Researcher: A helical surface that mixes oily, polar and charged side chains is awkward to bind, because a partner must cover the oily ones without stranding the others away from water. That is the problem for a nanobody against a putative pterin-4-alpha-carbinolamine dehydratase from Cyanobacteriota.

The target sequence is: MSNSQTSNSQLSEAELKKALGELSGWSIEAGKLHRQYQFKSFVEAFGFMSSLALVAESMGHHPEWFNVYNRVTIDLTTHDAGGITAKDVELARKANQLAK

The starting nanobody is: QVQLVESGGGLVQAGGSLRLSCAASGRIFGINTVGWFRQAQGKEREFVATIIWSSGSTYYTNSVKGRFTISRDDATNTVYLQMNSLKPEDTAIYYCAALGMSFGGSGGTIKMTFYWGQGTQVTVSS

This is the structural model for those sequences.
């Protein structure tokens, strides 16, 4: 069972700074975790999104995202917490793993 | 309705191999992506591997790269996970998951349906 502190609490400024140091290519934009991925083709971009969709569904936590050709833009936030939580960080980490 | 059914789990010694299979109980229209997830006792379910049906492209979590291979047999609509060089840390219930996508008529509606299997136990002893 997941720890409710880990999954539901908005991260402190210190926790968020530490997380960003571990999340290559991610930044804070308008209060959300933000990254754009660029792939070699539309097929690769869509394959990334399709794989991440399964991960997101398995976590019960879904991104705000869009795709134009070979680019995928992702914003992560937890609406119930009013900001960025450990779930957002974990999904960002899994997205980086899938993109490699 | 349609269910995914995993098989091939069991007990194996460290260093050994197992091959998991995932098949649907009926036809999944619009199959897009199939993947494997695992859940060790006391831990959250984690991603293992996916395969994109149309392209055959594969994705793996780092801890299994080079040891596990996901593949498909289009004729039987079966997905496999070949697990080599197994370690005690690979012990988990392994779940198959699939994303089906269909496009509604002239309205351009996309319907996404997620399917999950019941899981198969893999136990790796030292």
């Amino acid at each position: 069972m997941s720890n409710s502190q880990t999954s539901n609490s908005q991260l402190s400024e210190a926790e968020l700074k530490k997380a960003l140091g571990e999340l290559s290519g991610w930044s804070i934009e308008a209060g959300k975790l933000h990254r754009q991925y660029q792939f070699k083709s539309f097929v690769e971009a869509f394959g990334f999104m399709s794989s991440l969709a399964l991960v997101a569904e398995s976590m019960g936590h879904h991104p705000e995202w869009f795709n134009v050709y070979n680019r995928v833009t992702i914003d992560l936030t937890t609406h119930d917490a009013g900001g960025i939580t450990a779930k957002d960080v974990e999904l960002a980490r899994k997205a980086n793993q899938l993109a490699k | 309705q349609v269910q995914l059914v995993e098989s091939g789990g069991g007990l194996v010694q460290a260093g050994g191999s197992l091959r998991l299979s995932c098949a649907a109980s009926g036809r999944i229209f619009g199959i897009n992506t199939v993947g494997w997830f695992r859940q060790a006792q006391g831990k959250e379910r984690e991603f293992v591997a996916t395969i994109i049906w149309s392209s055959g492209s594969t994705y793996y979590t780092n801890s299994v790269k080079g040891r596990f291979t996901i593949s498909r047999d289009d004729a039987t609509n079966t997905v496999y996970l070949q697990m080599n060089s197994l370690k005690p840390e690979d012990t988990a219930i392994y779940y198959c998951a699939a994303l089906g996508m269909s496009f509604g008529g002239s309205g351009g509606t996309i319907k996404m349906t997620f399917y999950w299997g019941q899981g198969t136990q893999v136990t790796v002893s030292s």

Modeller: All structures and outcomes here are computed, not measured. Numbering is sequential along each chain, with no antibody scheme. Each trial swaps binder residues in the best design so far, initially the starting nanobody.

Researcher: Would I regret ordering Gly35Ser in CDR1 with Thr50Asn and Tyr59Phe in CDR2?

Modeller: The starting nanobody has no reliable placement on the target, so the old residues have no assignable contacts. You probably would, as predicted binding gets worse. The variant is also unplaced, leaving no contacts to explain why.

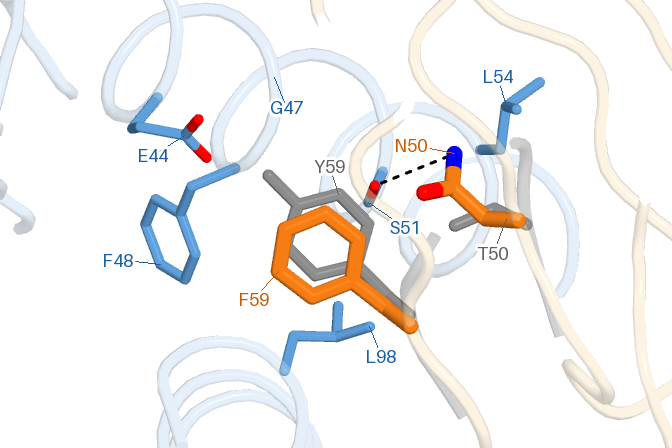
Tyr59Phe and Thr50Asn, with old side chains gray, new ones orange, and target residues including Phe48, Ser51 and Leu54 blue. In every panel, a dashed line is a polar contact in that particular model; some don't hold up in repeat predictions, and the text doesn't count them.

Researcher: Briefly, Thr50His alone and binding?

Modeller: Binder Thr50 has no dependable partner in the starting design. The swap impairs predicted binding, and with the placement still uncertain, the cause is unclear.

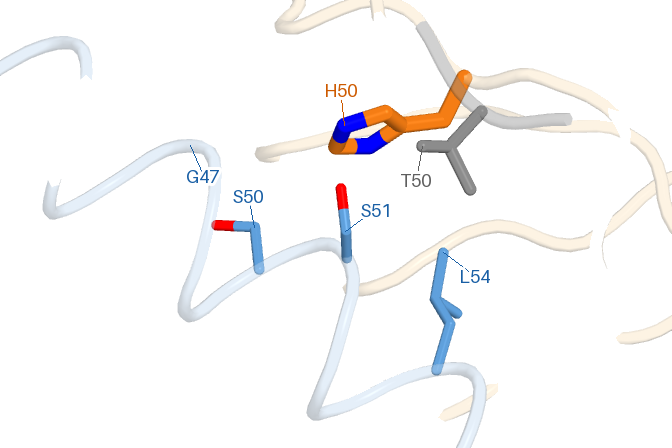
Thr50His with target Gly47, Ser50, Ser51 and Leu54.

Researcher: Gain, loss or no change from Thr33Ile, Thr50Ser and Leu99Phe, one in each CDR?

Modeller: What the old residues touch is unknown. The prediction is a loss. No trustworthy complex emerges, and no single swap can be blamed.

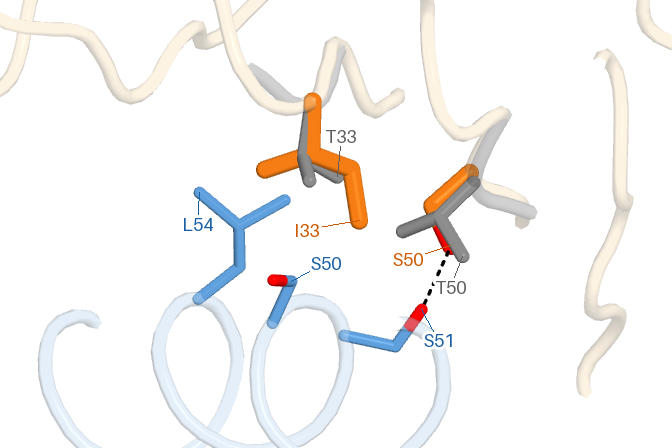
Thr33Ile and Thr50Ser with target Ser50, Ser51 and Leu54.

Researcher: Say whether Thr33Tyr, Ile52Lys and Ala98Pro together raise binding.

Modeller: These also span the three CDRs, with no established contacts. They don't; they lower predicted binding. The geometry stays unresolved and offers no explanation.

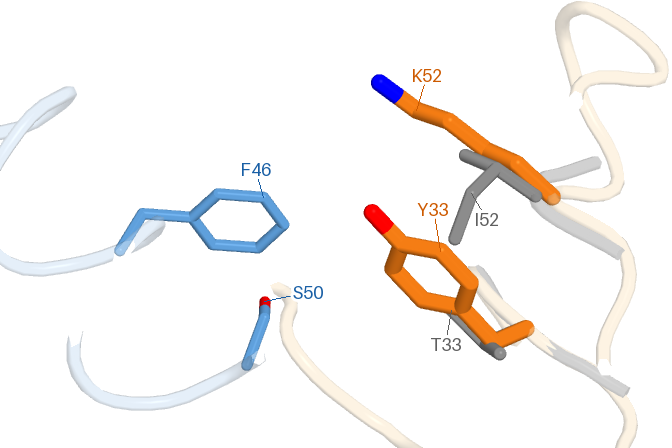
Thr33Tyr and Ile52Lys with target Phe46 and Ser50, the old binder laid onto the new pose.

Researcher: Is Ser57Leu in CDR2 something I'd regret ordering?

Modeller: Binder Ser57 has no identifiable partner. No, predicted binding improves greatly. The nanobody now takes a credible position, with Leu57 against target Val43 and Glu44. Leucine probably gives the valine and the glutamate's carbon stem a nonpolar surface that serine cannot. This becomes the best design so far.

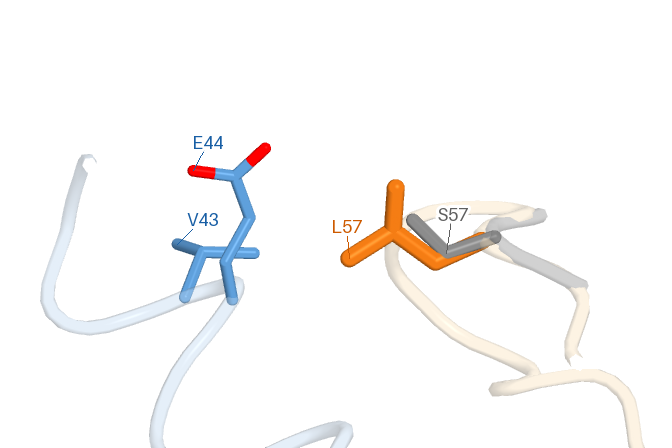
Ser57Leu with target Val43 and Glu44.

Researcher: In brief, what does Phe114His in CDR3 do to binding?

Modeller: Binder Phe114 lies against target Ala53, Leu54 and Glu57. The swap severely impairs predicted binding, and the placement becomes unreliable. A smaller, more polar ring likely covers this largely nonpolar patch poorly.

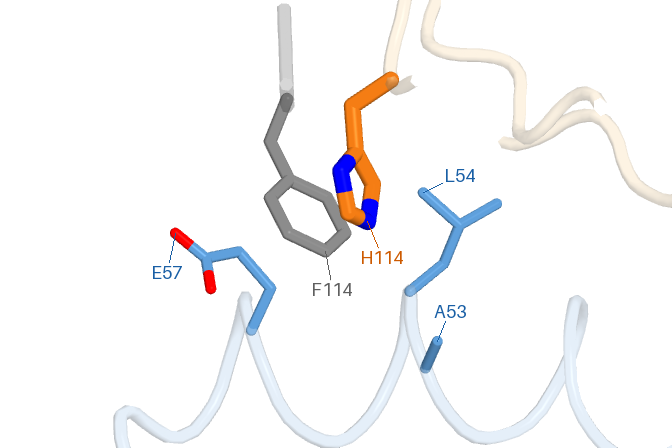
Phe114His with target Ala53, Leu54 and Glu57.

Researcher: Is Gly35His in CDR1 a gain, a loss or no change?

Modeller: Binder Gly35 only grazes target Leu54. It is a large predicted loss, with no convincing complex left. There may be too little room for a ring where glycine has no side chain.

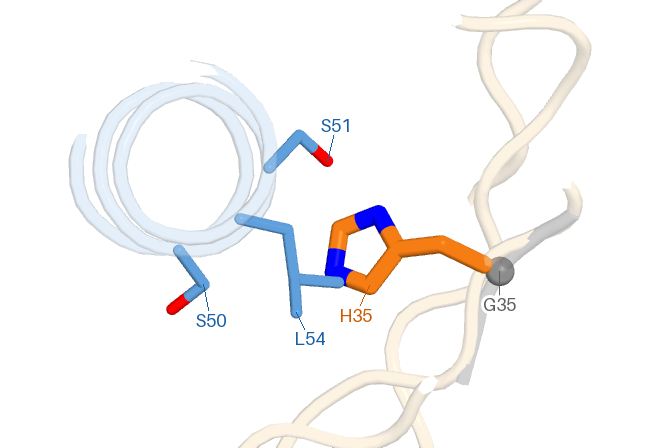
Gly35His with target Ser50, Ser51 and Leu54, the variant laid onto the earlier design's pose.

Researcher: Tell me whether Ala97Gly, at the base of CDR3, raises binding.

Modeller: Binder Ala97 just brushes target Leu54. It doesn't; modelled binding is about flat. Glycine keeps the same faint contact, suggesting that alanine's methyl contributes little. The swap is not kept.

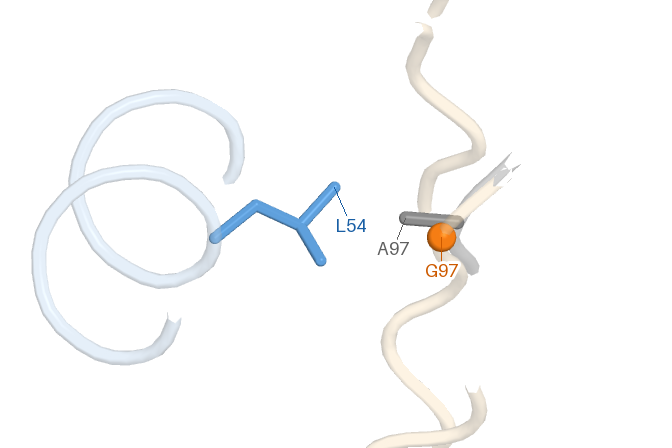
Ala97Gly with target Leu54.

Researcher: Would I regret ordering Phe114Leu?

Modeller: That again replaces the CDR3 ring covering target Ala53, Leu54 and Glu57. Probably, since predicted binding gets far worse. Leucine packs only against target Glu57. Taken with the histidine result, this suggests the position needs both phenylalanine's reach and its nonpolar face.

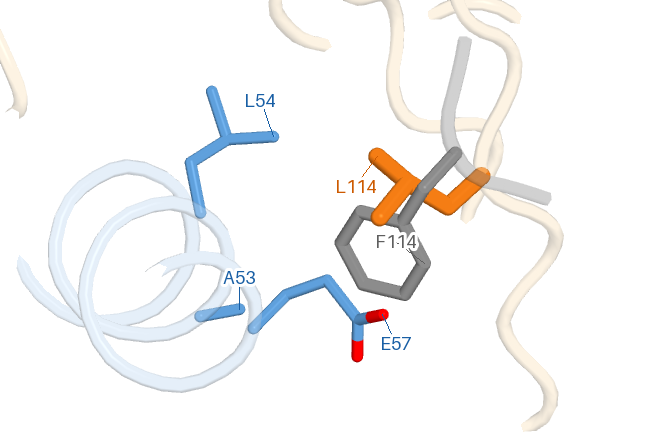
Phe114Leu with target Ala53, Leu54 and Glu57.

Researcher: Briefly, how do Tyr59Glu, Ala98Lys and Phe114His affect binding?

Modeller: In CDR2, Tyr59 rests on target Gly47, Phe48, Ser51 and Leu98 and hydrogen-bonds to the backbone of that Phe48. In CDR3, Ala98 skims target Leu54, while Phe114 covers target Ala53, Leu54 and Glu57. The set sharply impairs predicted binding and leaves no reliable placement. Phe114His is damaging alone, so any cost of the new charges cannot be separated out.

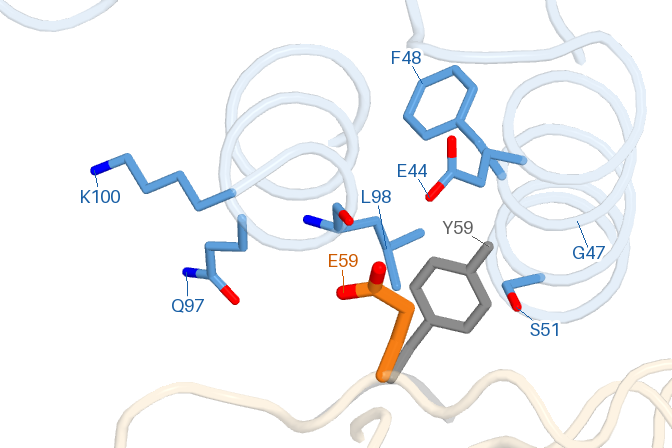
Tyr59Glu with target Gly47, Phe48, Ser51 and Leu98, the variant laid onto the earlier design's pose.

Researcher: Gain, loss or no change from Thr50Tyr in CDR2?

Modeller: Binder Thr50 now both packs against and hydrogen-bonds to target Ser51. A large loss is predicted, and the docking becomes uncertain. Tyrosine probably crowds a spot suited to a short hydroxyl side chain, which would also fit the earlier loss with histidine.

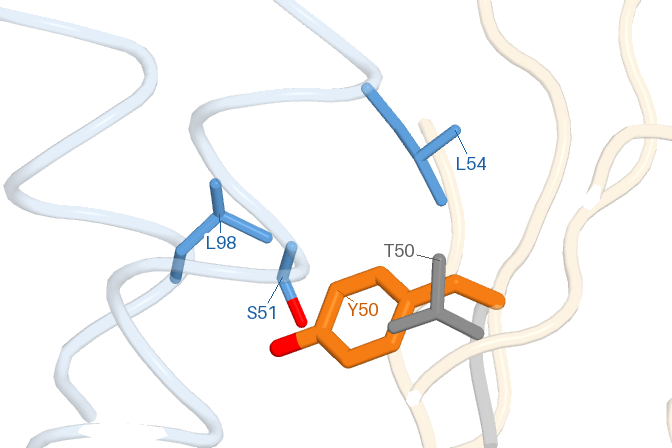
Thr50Tyr with target Ser51, Leu54 and Leu98.

Researcher: Say whether Thr33Ile by itself raises binding.

Modeller: This CDR1 threonine sits against target Leu54. It doesn't; computed binding falls steeply, and the nanobody has no settled position. Even beside a leucine, the extra bulk or missing hydroxyl seems poorly tolerated.

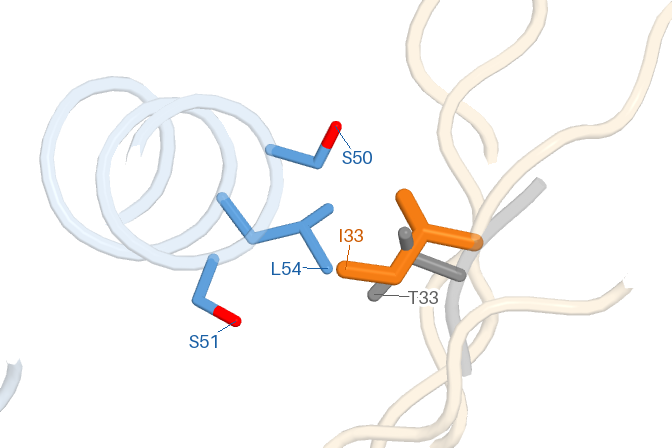
Thr33Ile with target Ser50, Ser51 and Leu54.

Researcher: Is Ala97Met an order I'd regret?

Modeller: The CDR3 alanine scarcely reaches target Leu54. No, the swap improves predicted binding. Met97 packs against target Leu54 and Glu57, although binder Leu99 loses its packing with target Ser50 and Leu54. The long, flexible side chain probably fills space that alanine and glycine both leave open. Met97 joins Leu57 in the best design so far.

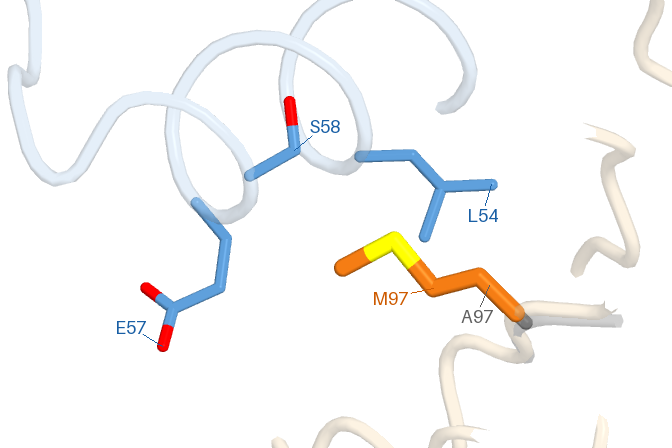
Ala97Met with target Leu54, Glu57 and Ser58.

Researcher: In short, what do Asn32His, Leu57Ser and Leu99Trp do to binding?

Modeller: Asn32 in CDR1 hydrogen-bonds to target Ser50, Leu57 in CDR2 meets target Val43 and Glu44, and Leu99 in CDR3 lightly touches target Ser50 and Leu54. The swaps greatly impair modelled binding, and no dependable complex remains. Undoing the helpful Ser57Leu is a plausible cause, but the other two may contribute.

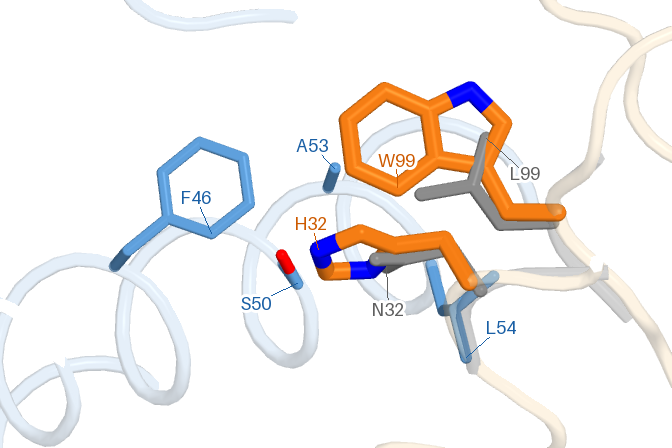
Asn32His and Leu99Trp with target Phe46, Ser50, Ala53 and Leu54.

Researcher: Does Ser55Asn in CDR2 bring a gain, a loss or no change?

Modeller: Binder Ser55 makes only glancing contact with target Val43. It brings a predicted loss. Asparagine's contact is just as marginal, while binder Leu57 stops packing against target Val43 and binder Leu99 regains target Leu54. The larger side chain may nudge CDR2 out of a useful fit.

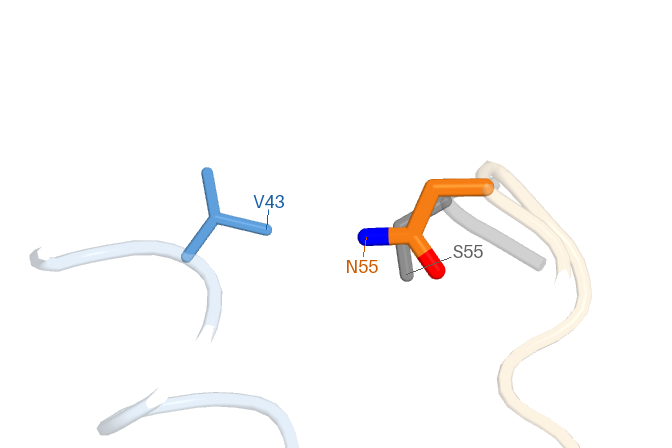
Ser55Asn with target Val43.

Researcher: Tell me whether Tyr59Phe, Gly100Gln and Thr109Gly raise binding.

Modeller: Binder Tyr59 lies on target Gly47, Phe48, Ser51 and Leu98, with its hydrogen bond to the Phe48 backbone. Gly100 and Thr109 in CDR3 have no lasting target contact. The swaps do raise predicted binding, and all three enter the best design so far. Phe59 keeps the packing without the hydrogen bond, while Gln100 and Gly109 make no steady contact either. The bond therefore looks dispensable, but the contacts don't explain the gain or single out a swap.

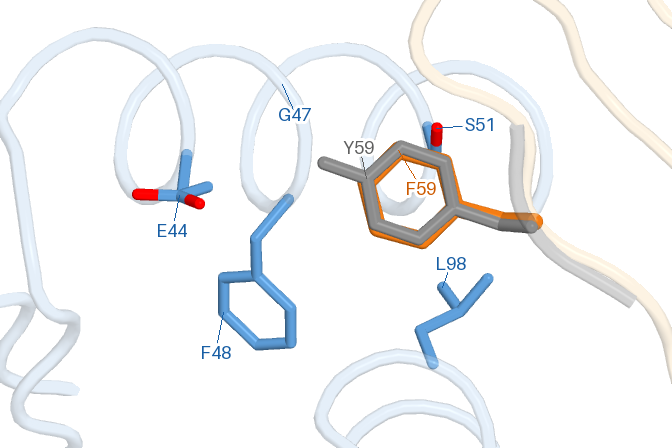
Tyr59Phe with target Glu44, Gly47, Phe48, Ser51 and Leu98.

Researcher: Would I regret ordering Ile52Val, Met112Leu and Thr113Ser?

Modeller: Ile52 in CDR2 covers target Gly47. In CDR3, Met112 grazes target Ala53, and Thr113 has no consistent partner. Not really; expected binding is about unchanged. Val52 still covers target Gly47, and neither Leu112 nor Ser113 holds a contact. Binder Thr33 gains a hydrogen bond to target Ser50, and binder Leu99 packs against that serine. These conservative swaps may roughly balance out, and they are not kept.

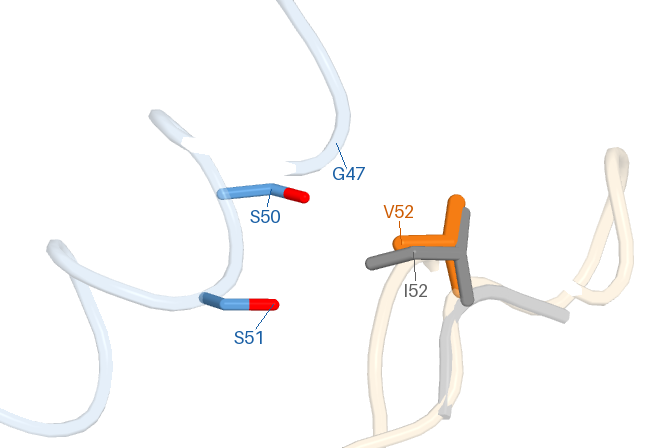
Ile52Val with target Gly47, Ser50 and Ser51.

Researcher: Briefly, Val34Met in CDR1 and binding?

Modeller: Binder Val34 has only a faint contact with target Leu54. The swap impairs predicted binding. Methionine's contact is equally faint, so the interface doesn't explain the drop.

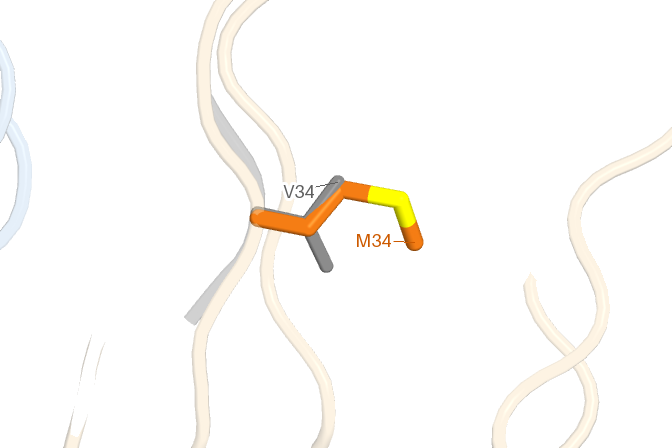
Val34Met, with no target residue close enough to be drawn.

Researcher: Which design is best overall?

Modeller: The one carrying Ser57Leu, Tyr59Phe, Ala97Met, Gly100Gln and Thr109Gly. It is predicted to bind far better than the start, with moderate confidence in its interface.

Its sequence is: QVQLVESGGGLVQAGGSLRLSCAASGRIFGINTVGWFRQAQGKEREFVATIIWSSGLTFYTNSVKGRFTISRDDATNTVYLQMNSLKPEDTAIYYCMALQMSFGGSGGGIKMTFYWGQGTQVTVSS

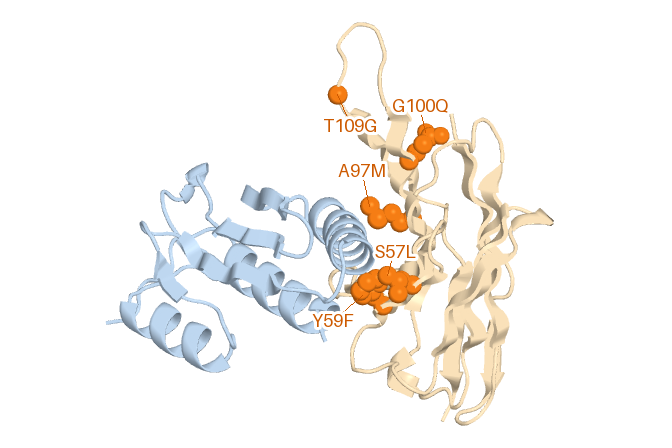
The whole final complex, with the target pale blue, the binder pale orange and side chains that differ from the start as orange spheres.

Researcher: What does this target want from a binder?

Modeller: The predictions favor well-fitted nonpolar side chains along its helical face. Single swaps support leucine at binder position 57 against target Val43 and Glu44, methionine at 97 against target Leu54 and Glu57, and phenylalanine at 114 across target Ala53, Leu54 and Glu57. An aromatic ring at binder position 59 covers target Gly47, Phe48, Ser51 and Leu98, apparently without needing a hydroxyl.

Near the target's serines, the favored design keeps small polar residues: binder Thr50 hydrogen-bonds to target Ser51 and binder Asn32 to target Ser50, while binder Thr33 fits against target Ser50 and Leu54. The framework contributes too, though no trial tests it. Its Phe37, Phe47 and Trp116 together cover target Leu54, Val55, Ser58 and Leu98, and its Thr61 hydrogen-bonds to target Gln97.

The predictions argue against adding bulk at binder positions 33, 34, 35, 50 and 55, putting a smaller or more polar side chain at 114, or returning to serine at 57.